Biochemist: An arginine stands out on a loop beside the hydrophobic residues of this site. The target is chorismate dehydratase from Selenomonadaceae, and the design is a 65-residue minibinder.

Target: MRMVPRLGHIAFLNVLPLTYALAHGAAQGLDILRATPAQLNGRLEAKNLDVSGVSSITYARHADDLLILPDVCIASDGDVRSVLLVSRVPAENIGARRVLLSDKSASSHALLKIILRRAYDAAPQYETRALTPEDPVPEGAAGALFIGDDALELYHHPPDGIYIYDLAREWKQMTGARMVFGIWAAARTFAAAHPAALEMVHGRIAAAFEGWDAVKDAAITEVLSHDGRFTRAQLTEYLGSAVVWQLDEATLAGLRLFYRYAAEDGLIARAPTIELARV

Starting binder: MSEEKFKEFLDDFRKNHPDDDEAYEFFKEYYEDNKDEGLEDLSFDELYFDFKIQYVNREFYYADR

Folding the sequences together gives this model.
Amino acid sequence: MRMVPRLGHIAFLNVLPLTYALAHGAAQGLDILRATPAQLNGRLEAKNLDVSGVSSITYARHADDLLILPDVCIASDGDVRSVLLVSRVPAENIGARRVLLSDKSASSHALLKIILRRAYDAAPQYETRALTPEDPVPEGAAGALFIGDDALELYHHPPDGIYIYDLAREWKQMTGARMVFGIWAAARTFAAAHPAALEMVHGRIAAAFEGWDAVKDAAITEVLSHDGRFTRAQLTEYLGSAVVWQLDEATLAGLRLFYRYAAEDGLIARAPTIELARV
Amino acid sequence: MSEEKFKEFLDDFRKNHPDDDEAYEFFKEYYEDNKDEGLEDLSFDELYFDFKIQYVNREFYYADR
Repeated sequence: MRMVPRLGHIAFLNVLPLTYALAHGAAQGLDILRATPAQLNGRLEAKNLDVSGVSSITYARHADDLLILPDVCIASDGDVRSVLLVSRVPAENIGARRVLLSDKSASSHALLKIILRRAYDAAPQYETRALTPEDPVPEGAAGALFIGDDALELYHHPPDGIYIYDLAREWKQMTGARMVFGIWAAARTFAAAHPAALEMVHGRIAAAFEGWDAVKDAAITEVLSHDGRFTRAQLTEYLGSAVVWQLDEATLAGLRLFYRYAAEDGLIARAPTIELARV
Repeated sequence: MSEEKFKEFLDDFRKNHPDDDEAYEFFKEYYEDNKDEGLEDLSFDELYFDFKIQYVNREFYYADR
């Protein structure tokens, strides 16, 4: 009988409240599994992982096996600053030109494709590859999708002559809705077999985000002690206003809309019915 | 991740926690066990926090080995 819940975790900056809590005691009694997003998705599907943060598009592809944890997500209401189209031309002039995609995230690919098709009437030649912020749009490409810390660097230090499009802002302008990049998923078999363990894991995740204001100065100081890419002001704004962690009805409505557009655009087979875990 | 980033982490930890030999040895062991398992792909921040999280769980880590 398994007594220790397995929680997949990637210490992305946009979930610093949870990372900090886990590093400072909240991981006690949890088996924290670090792997690539693809490996965590595979483990979750194979029932070799109980709970994990996953991209919103991953839930859509595996909804028959997964429940979404309530209360917590990785979202934005307008600008997110860390998901960017970087372009040599205005987005309306991209057309069928080459657009490069970061190899780090599938949900951001879908978001870019939806926006470029629907808001800018573009049908680019997409190519996935590793990207660096030092040469963000290599010769021969019209634009590139950046995510995470590299995008945040580009947001704060944009190259001359380059257009920067915050894709969460673009989503909000096009739809009026919030954008959900990530959720916490639980395996349905784990939820059924171990409801008290699920309640405990959910409680720790929720408490980490609820407690952010009390620890944010210390957590940001700890990041700055080993990461010189950002200032305290930049991290404070990013984690204080750009990233939204509450999965409420407005945020769920945005997630449903994203799934509808993704399905209509052929990026997923169908829009799933969102099913929340009972905790 | 380079071995250089790992040494920087260890030096910082030893400076701030000079009496915690258990943690120091744990970080060395964890690095050796995992250096070929994707640690080179982590940013320094991700690596830093990954080590700290695994140390909180060190009794579990040892029990599963």

How do they meet?

Structural biologist: Mostly through the binder's third helix. Its F49 and I53 rest on hydrophobic side chains, its D50 pairs with that arginine, target R34, and its Y48 lies against target E222 and H226. All structures and changes in binding here are computed, not measured.

Biochemist: What does D45E do in the binder?

Structural biologist: It leaves predicted binding about the same and is not kept. On the third helix, glutamate retains the contact with target H226 and reaches V223 and D227, but it still puts a negative charge beside the acidic D227.

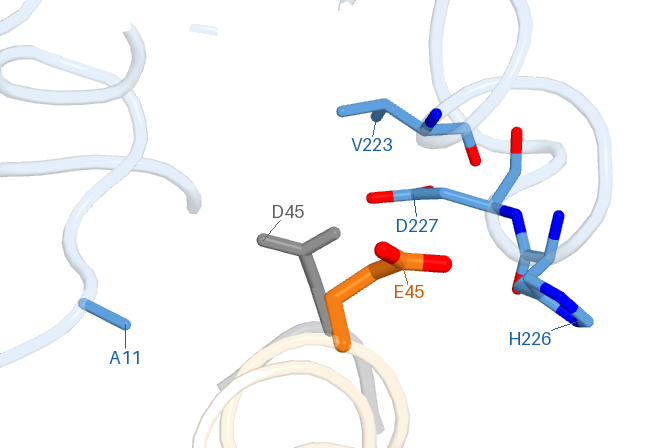
D45E near target V223, H226 and D227, with the old side chain gray, the new one orange and target residues blue. These views use one predicted model apiece and draw its polar contacts as dashes; only those that persist from model to model count as bonds in the text.

Biochemist: And F49R+I53M?

Structural biologist: That mutant is predicted to bind far worse. Binder F49 normally sits against target L16, T19, E222 and V223, and binder I53 against target L22, A23 and I32. The mutant cannot be placed reliably. A charge in such hydrophobic surroundings is a plausible cause, though the methionine may contribute.

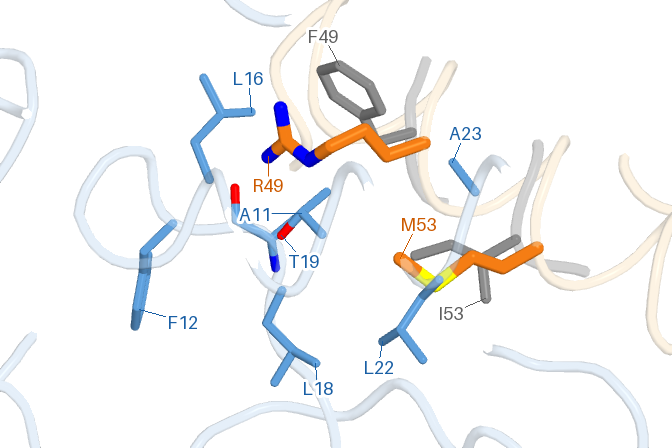
F49R+I53M laid onto the earlier design's pose, near target L16, T19, L22 and A23.

Biochemist: What about Y30F, on the second helix?

Structural biologist: No real change in affinity is expected, so tyrosine stays. Either ring only grazes target R34, which suggests that the hydroxyl does little at the interface.

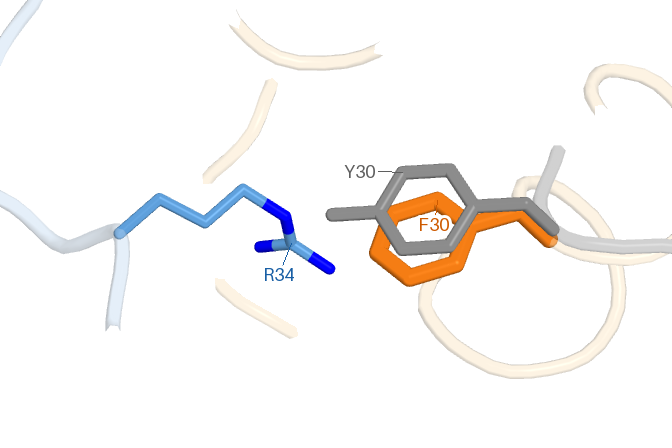
Y30F beside target R34.

Biochemist: How does E46M+D50Y fare?

Structural biologist: By the model, it is about as likely to bind as the start, and is set aside. Methionine, on the third helix, keeps the contact with target A11 and adds L13. Tyrosine lies against target R34 but gives up aspartate's salt bridge, so gains and losses may cancel.

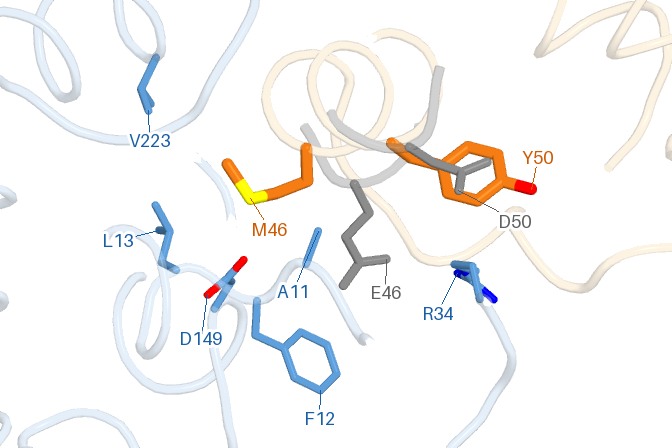
E46M+D50Y with target A11, L13 and R34.

Biochemist: What happens with L42F+F49A?

Structural biologist: It is predicted to impair binding severely. Binder L42, in a loop, originally touches target R34, but the mutant's contacts are too uncertain to describe. Alanine probably leaves empty the space the ring fills between target L16 and V223, although neither substitution is seen alone.

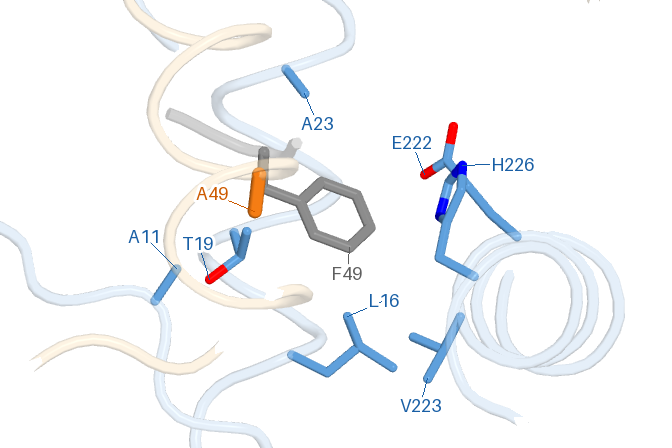
F49A among target L16, T19, E222 and V223.

Biochemist: And F49I+D50A?

Structural biologist: This pair is expected to reduce affinity sharply, again with no dependable bound structure. Alanine cannot form the salt bridge to target R34, and isoleucine is hydrophobic but shorter than phenylalanine and branched. Every mutant lacking binder F49 fares badly, which suggests that the ring matters, though each carries a second substitution.

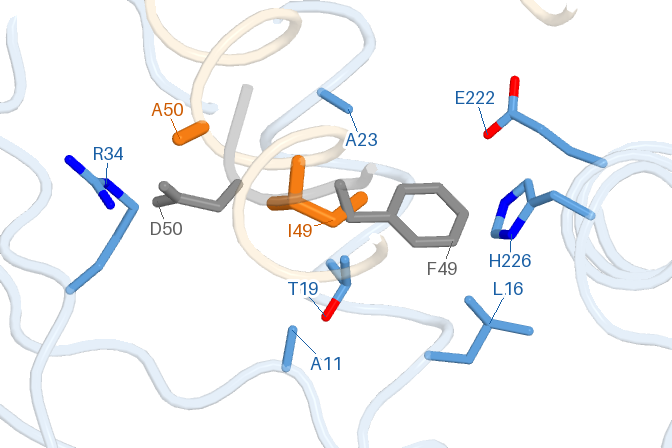
F49I+D50A with target L16, T19, R34 and E222.

Biochemist: What about D50I+D64K?

Structural biologist: It is predicted to bind far better and becomes the best design so far. Isoleucine rests against target R34 without a salt bridge, and the binder's loop now engages that arginine through L39 and a hydrogen bond from the E37 backbone. At the end of the third helix, where aspartate has no steady partner, lysine forms a salt bridge with target D31. Either the new setting for the arginine or the new charge pair could explain the gain.

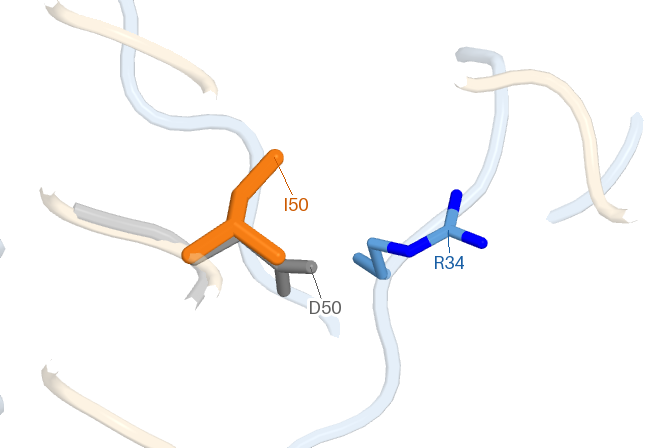
D50I beside target R34.

Biochemist: On that background, what does D45Y do?

Structural biologist: It is expected to enhance affinity and is carried forward. Aspartate sits against the like-charged target D227, whereas tyrosine spreads across target L13, V223 and D227 and hydrogen-bonds to D149. A neutral side chain seems to suit this acidic neighborhood, even though binder K52 loses its salt bridge to target E222.

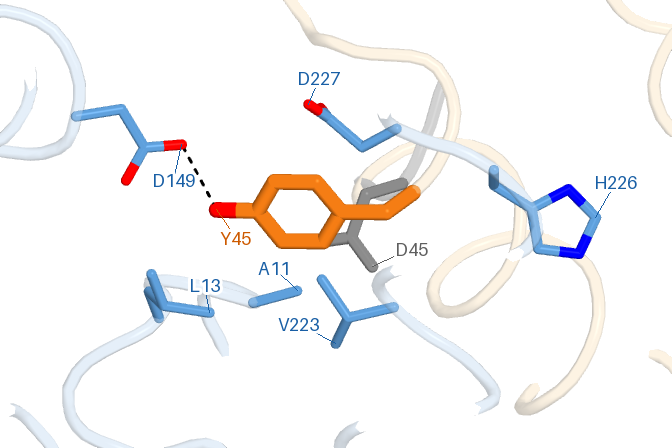
D45Y among target L13, D149, V223 and D227.

Biochemist: How about K52I+I53V?

Structural biologist: The model makes it much less likely to bind. Binder position 52 touches target A23 either way. The smaller valine keeps target I32 and picks up A27 but leaves L22 and A23, while binder Y45 loses its hydrogen bond to target D149. Poorer filling at position 53 may shift the helix, though losing the lysine could also matter.

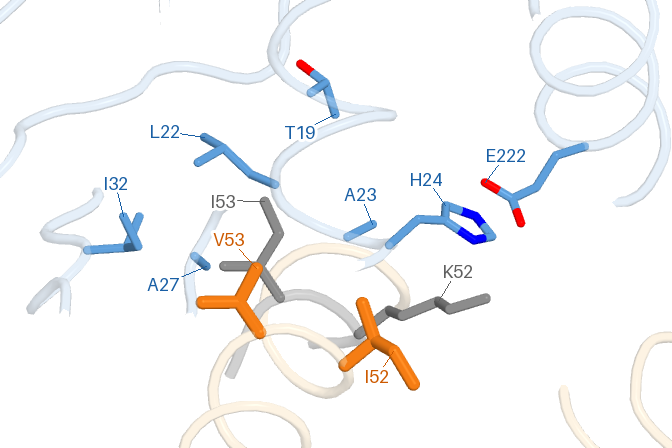
K52I+I53V near target L22, A23, A27 and I32.

Biochemist: What if the substitution is Y45Q?

Structural biologist: Predicted binding is about level with the best design so far, which keeps its tyrosine. Glutamine touches target V223, H226 and D227, giving up L13 and D149, and binder K52 regains its salt bridge to target E222. Since glutamine matches tyrosine, while glutamate only matches aspartate, shedding the negative charge probably matters more than adding a ring.

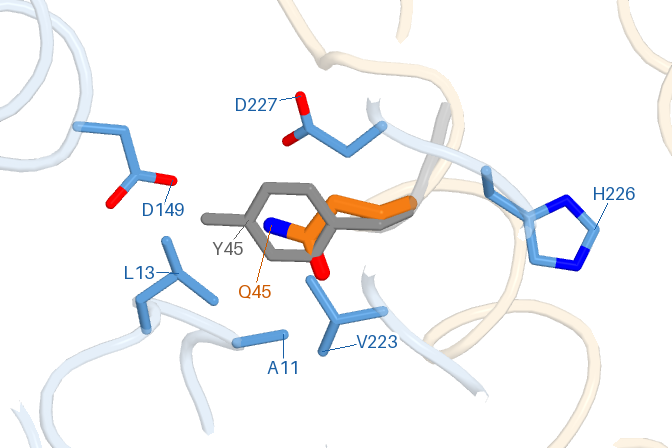
Y45Q with target D149, V223, H226 and D227.

Biochemist: And D12T+E46R?

Structural biologist: Expected affinity hardly moves, and neither substitution is kept. Arginine turns a like-charge encounter with target D149 into a salt bridge and touches target F12. On the first helix, threonine contacts target H226 without aspartate's hydrogen bond, and binder N16 and H17 let go of that histidine. The two effects may offset each other.

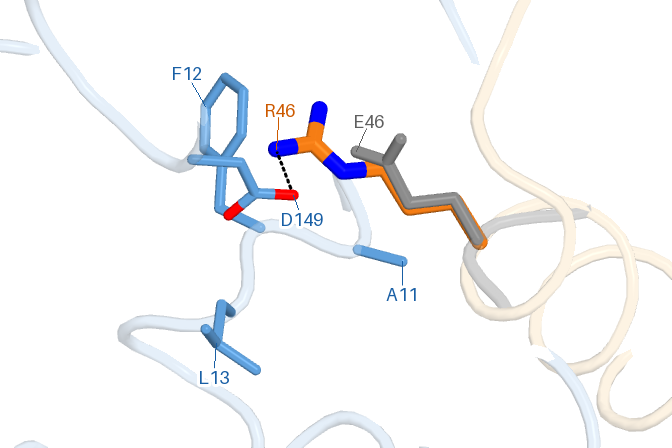
E46R near target F12 and D149.

Biochemist: What does N34R+Y48N give?

Structural biologist: A mutant predicted to bind worse. Binder position 34, on the second helix, has no lasting target contact before or after. Asparagine at 48 preserves the hydrogen bond to target E222 and the contact with H226, but loses the ring's packing against E222. That suggests a hydrogen bond alone cannot replace the tyrosine.

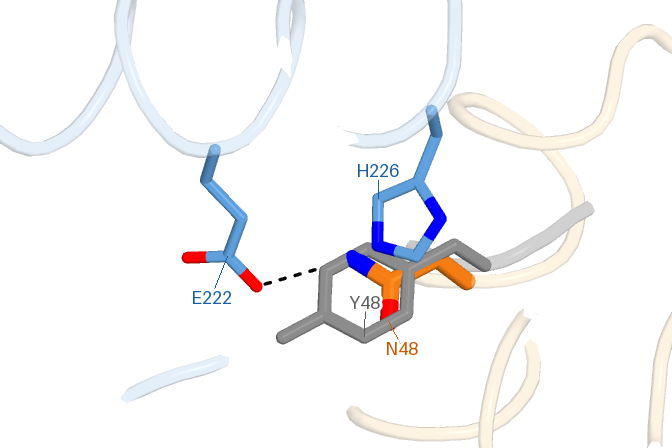
Y48N beside target E222 and H226.

Biochemist: And Y48Q+K52M?

Structural biologist: Together they are expected to reduce affinity greatly. Methionine touches target A23 just as lysine does, but glutamine only brushes target E222, S225 and H226, without tyrosine's hydrogen bond. Binder N16 also loses its hold on target S225 and H226. The contacts point toward position 48 as the likelier cause.

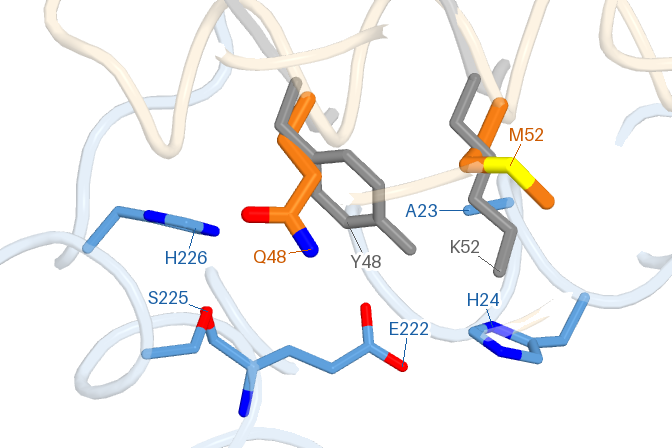
Y48Q+K52M with target A23, E222, S225 and H226.

Biochemist: How does Y45D+Y48F compare?

Structural biologist: It is far less likely to bind, by the model. Phenylalanine still lies against target E222 and H226 but has no hydroxyl for the hydrogen bond. Aspartate brings negative charge back beside target D227, albeit with a salt bridge to target R229. Both substitutions may cost something, and their shares cannot be separated.

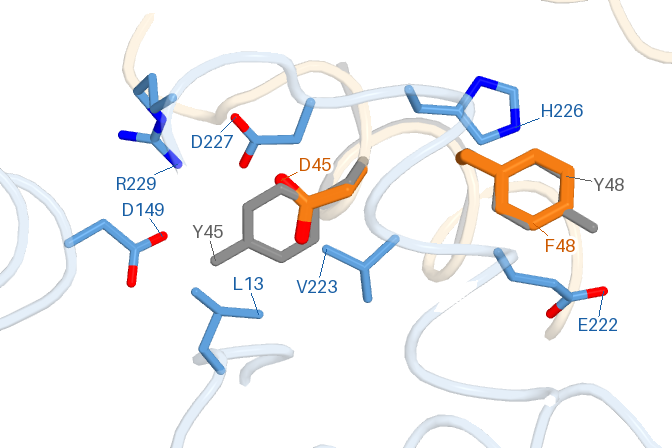
Y45D+Y48F near target E222, H226, D227 and R229.

Biochemist: What about D12I+E46Q?

Structural biologist: This pair is predicted to improve binding, and it becomes the best design so far. Glutamine removes a negative charge near target D149, rests on target A11 and hydrogen-bonds to its backbone. Isoleucine trades aspartate's hydrogen bond to target H226 for nonpolar contact. D12T+E46R removes the same acids without a gain, so the fit of one or both new side chains probably counts.

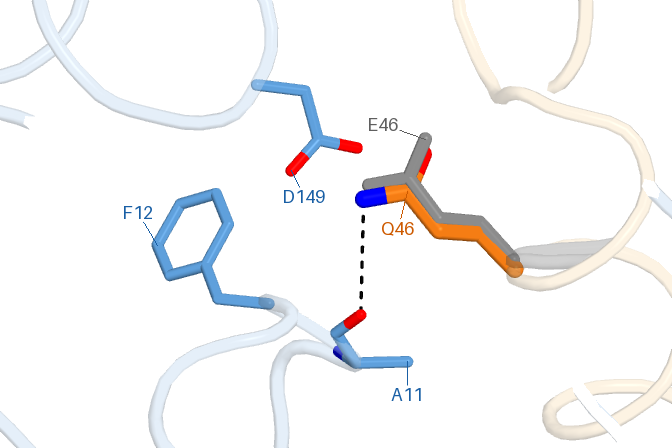
E46Q with target A11, F12 and D149.

Biochemist: And K52M+F60L?

Structural biologist: Modelled binding is essentially unchanged, so the pair is not adopted. Methionine keeps the contact with target A23, and leucine, late in the third helix, holds target D31 while losing V4. Both positions appear tolerant, which supports Y48Q as the main liability in Y48Q+K52M.

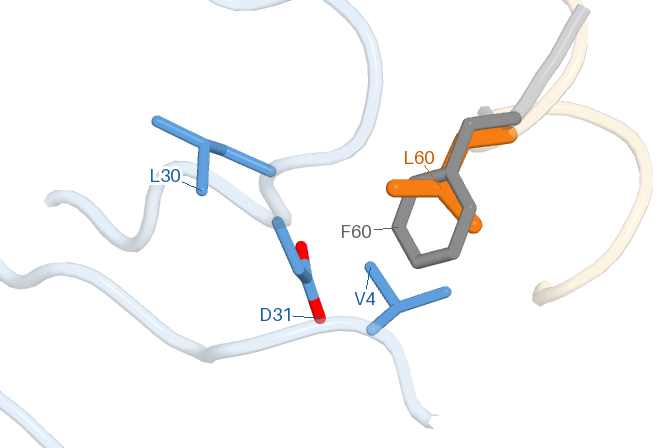
F60L near target V4, L30 and D31.

Biochemist: Which design ranks highest overall?

Structural biologist: The one carrying D12I+D45Y+E46Q+D50I+D64K. It is predicted to bind far better than the start, and its interface is modelled with confidence.

Its sequence: MSEEKFKEFLDIFRKNHPDDDEAYEFFKEYYEDNKDEGLEDLSFYQLYFIFKIQYVNREFYYAKR

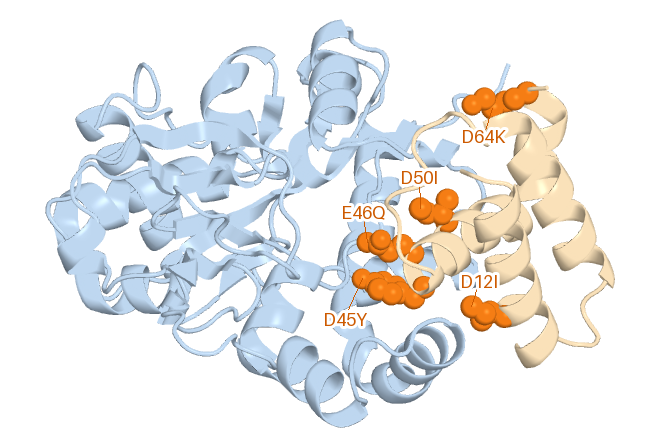
The whole final complex, with the target pale blue, the binder pale orange and side chains that differ from the start as orange spheres.

Biochemist: So what does this target want from a binder?

Structural biologist: The predictions favor a helix centered on binder Y48, F49 and I53, though the evidence for each comes from paired substitutions. Position 49 appears to need a large hydrophobic ring against target L16, T19 and V223. Position 53 suits an aliphatic side chain that spans target L22, A23 and I32, and tyrosine at 48 offers target E222 both a ring and a hydrogen bond. Binder Q54 and N57 add hydrogen bonds to the target backbone, but no mutant tests them.

Around that core, the predictions favor neutral tyrosine or glutamine at binder position 45. They also favor two pairs: binder I50 with K64, facing target R34 and D31, and binder I12 with Q46, facing target H226 and A11. They argue against placing an acid near target D227, shortening binder I53, or exchanging the rings at binder positions 48 and 49 for smaller or charged side chains.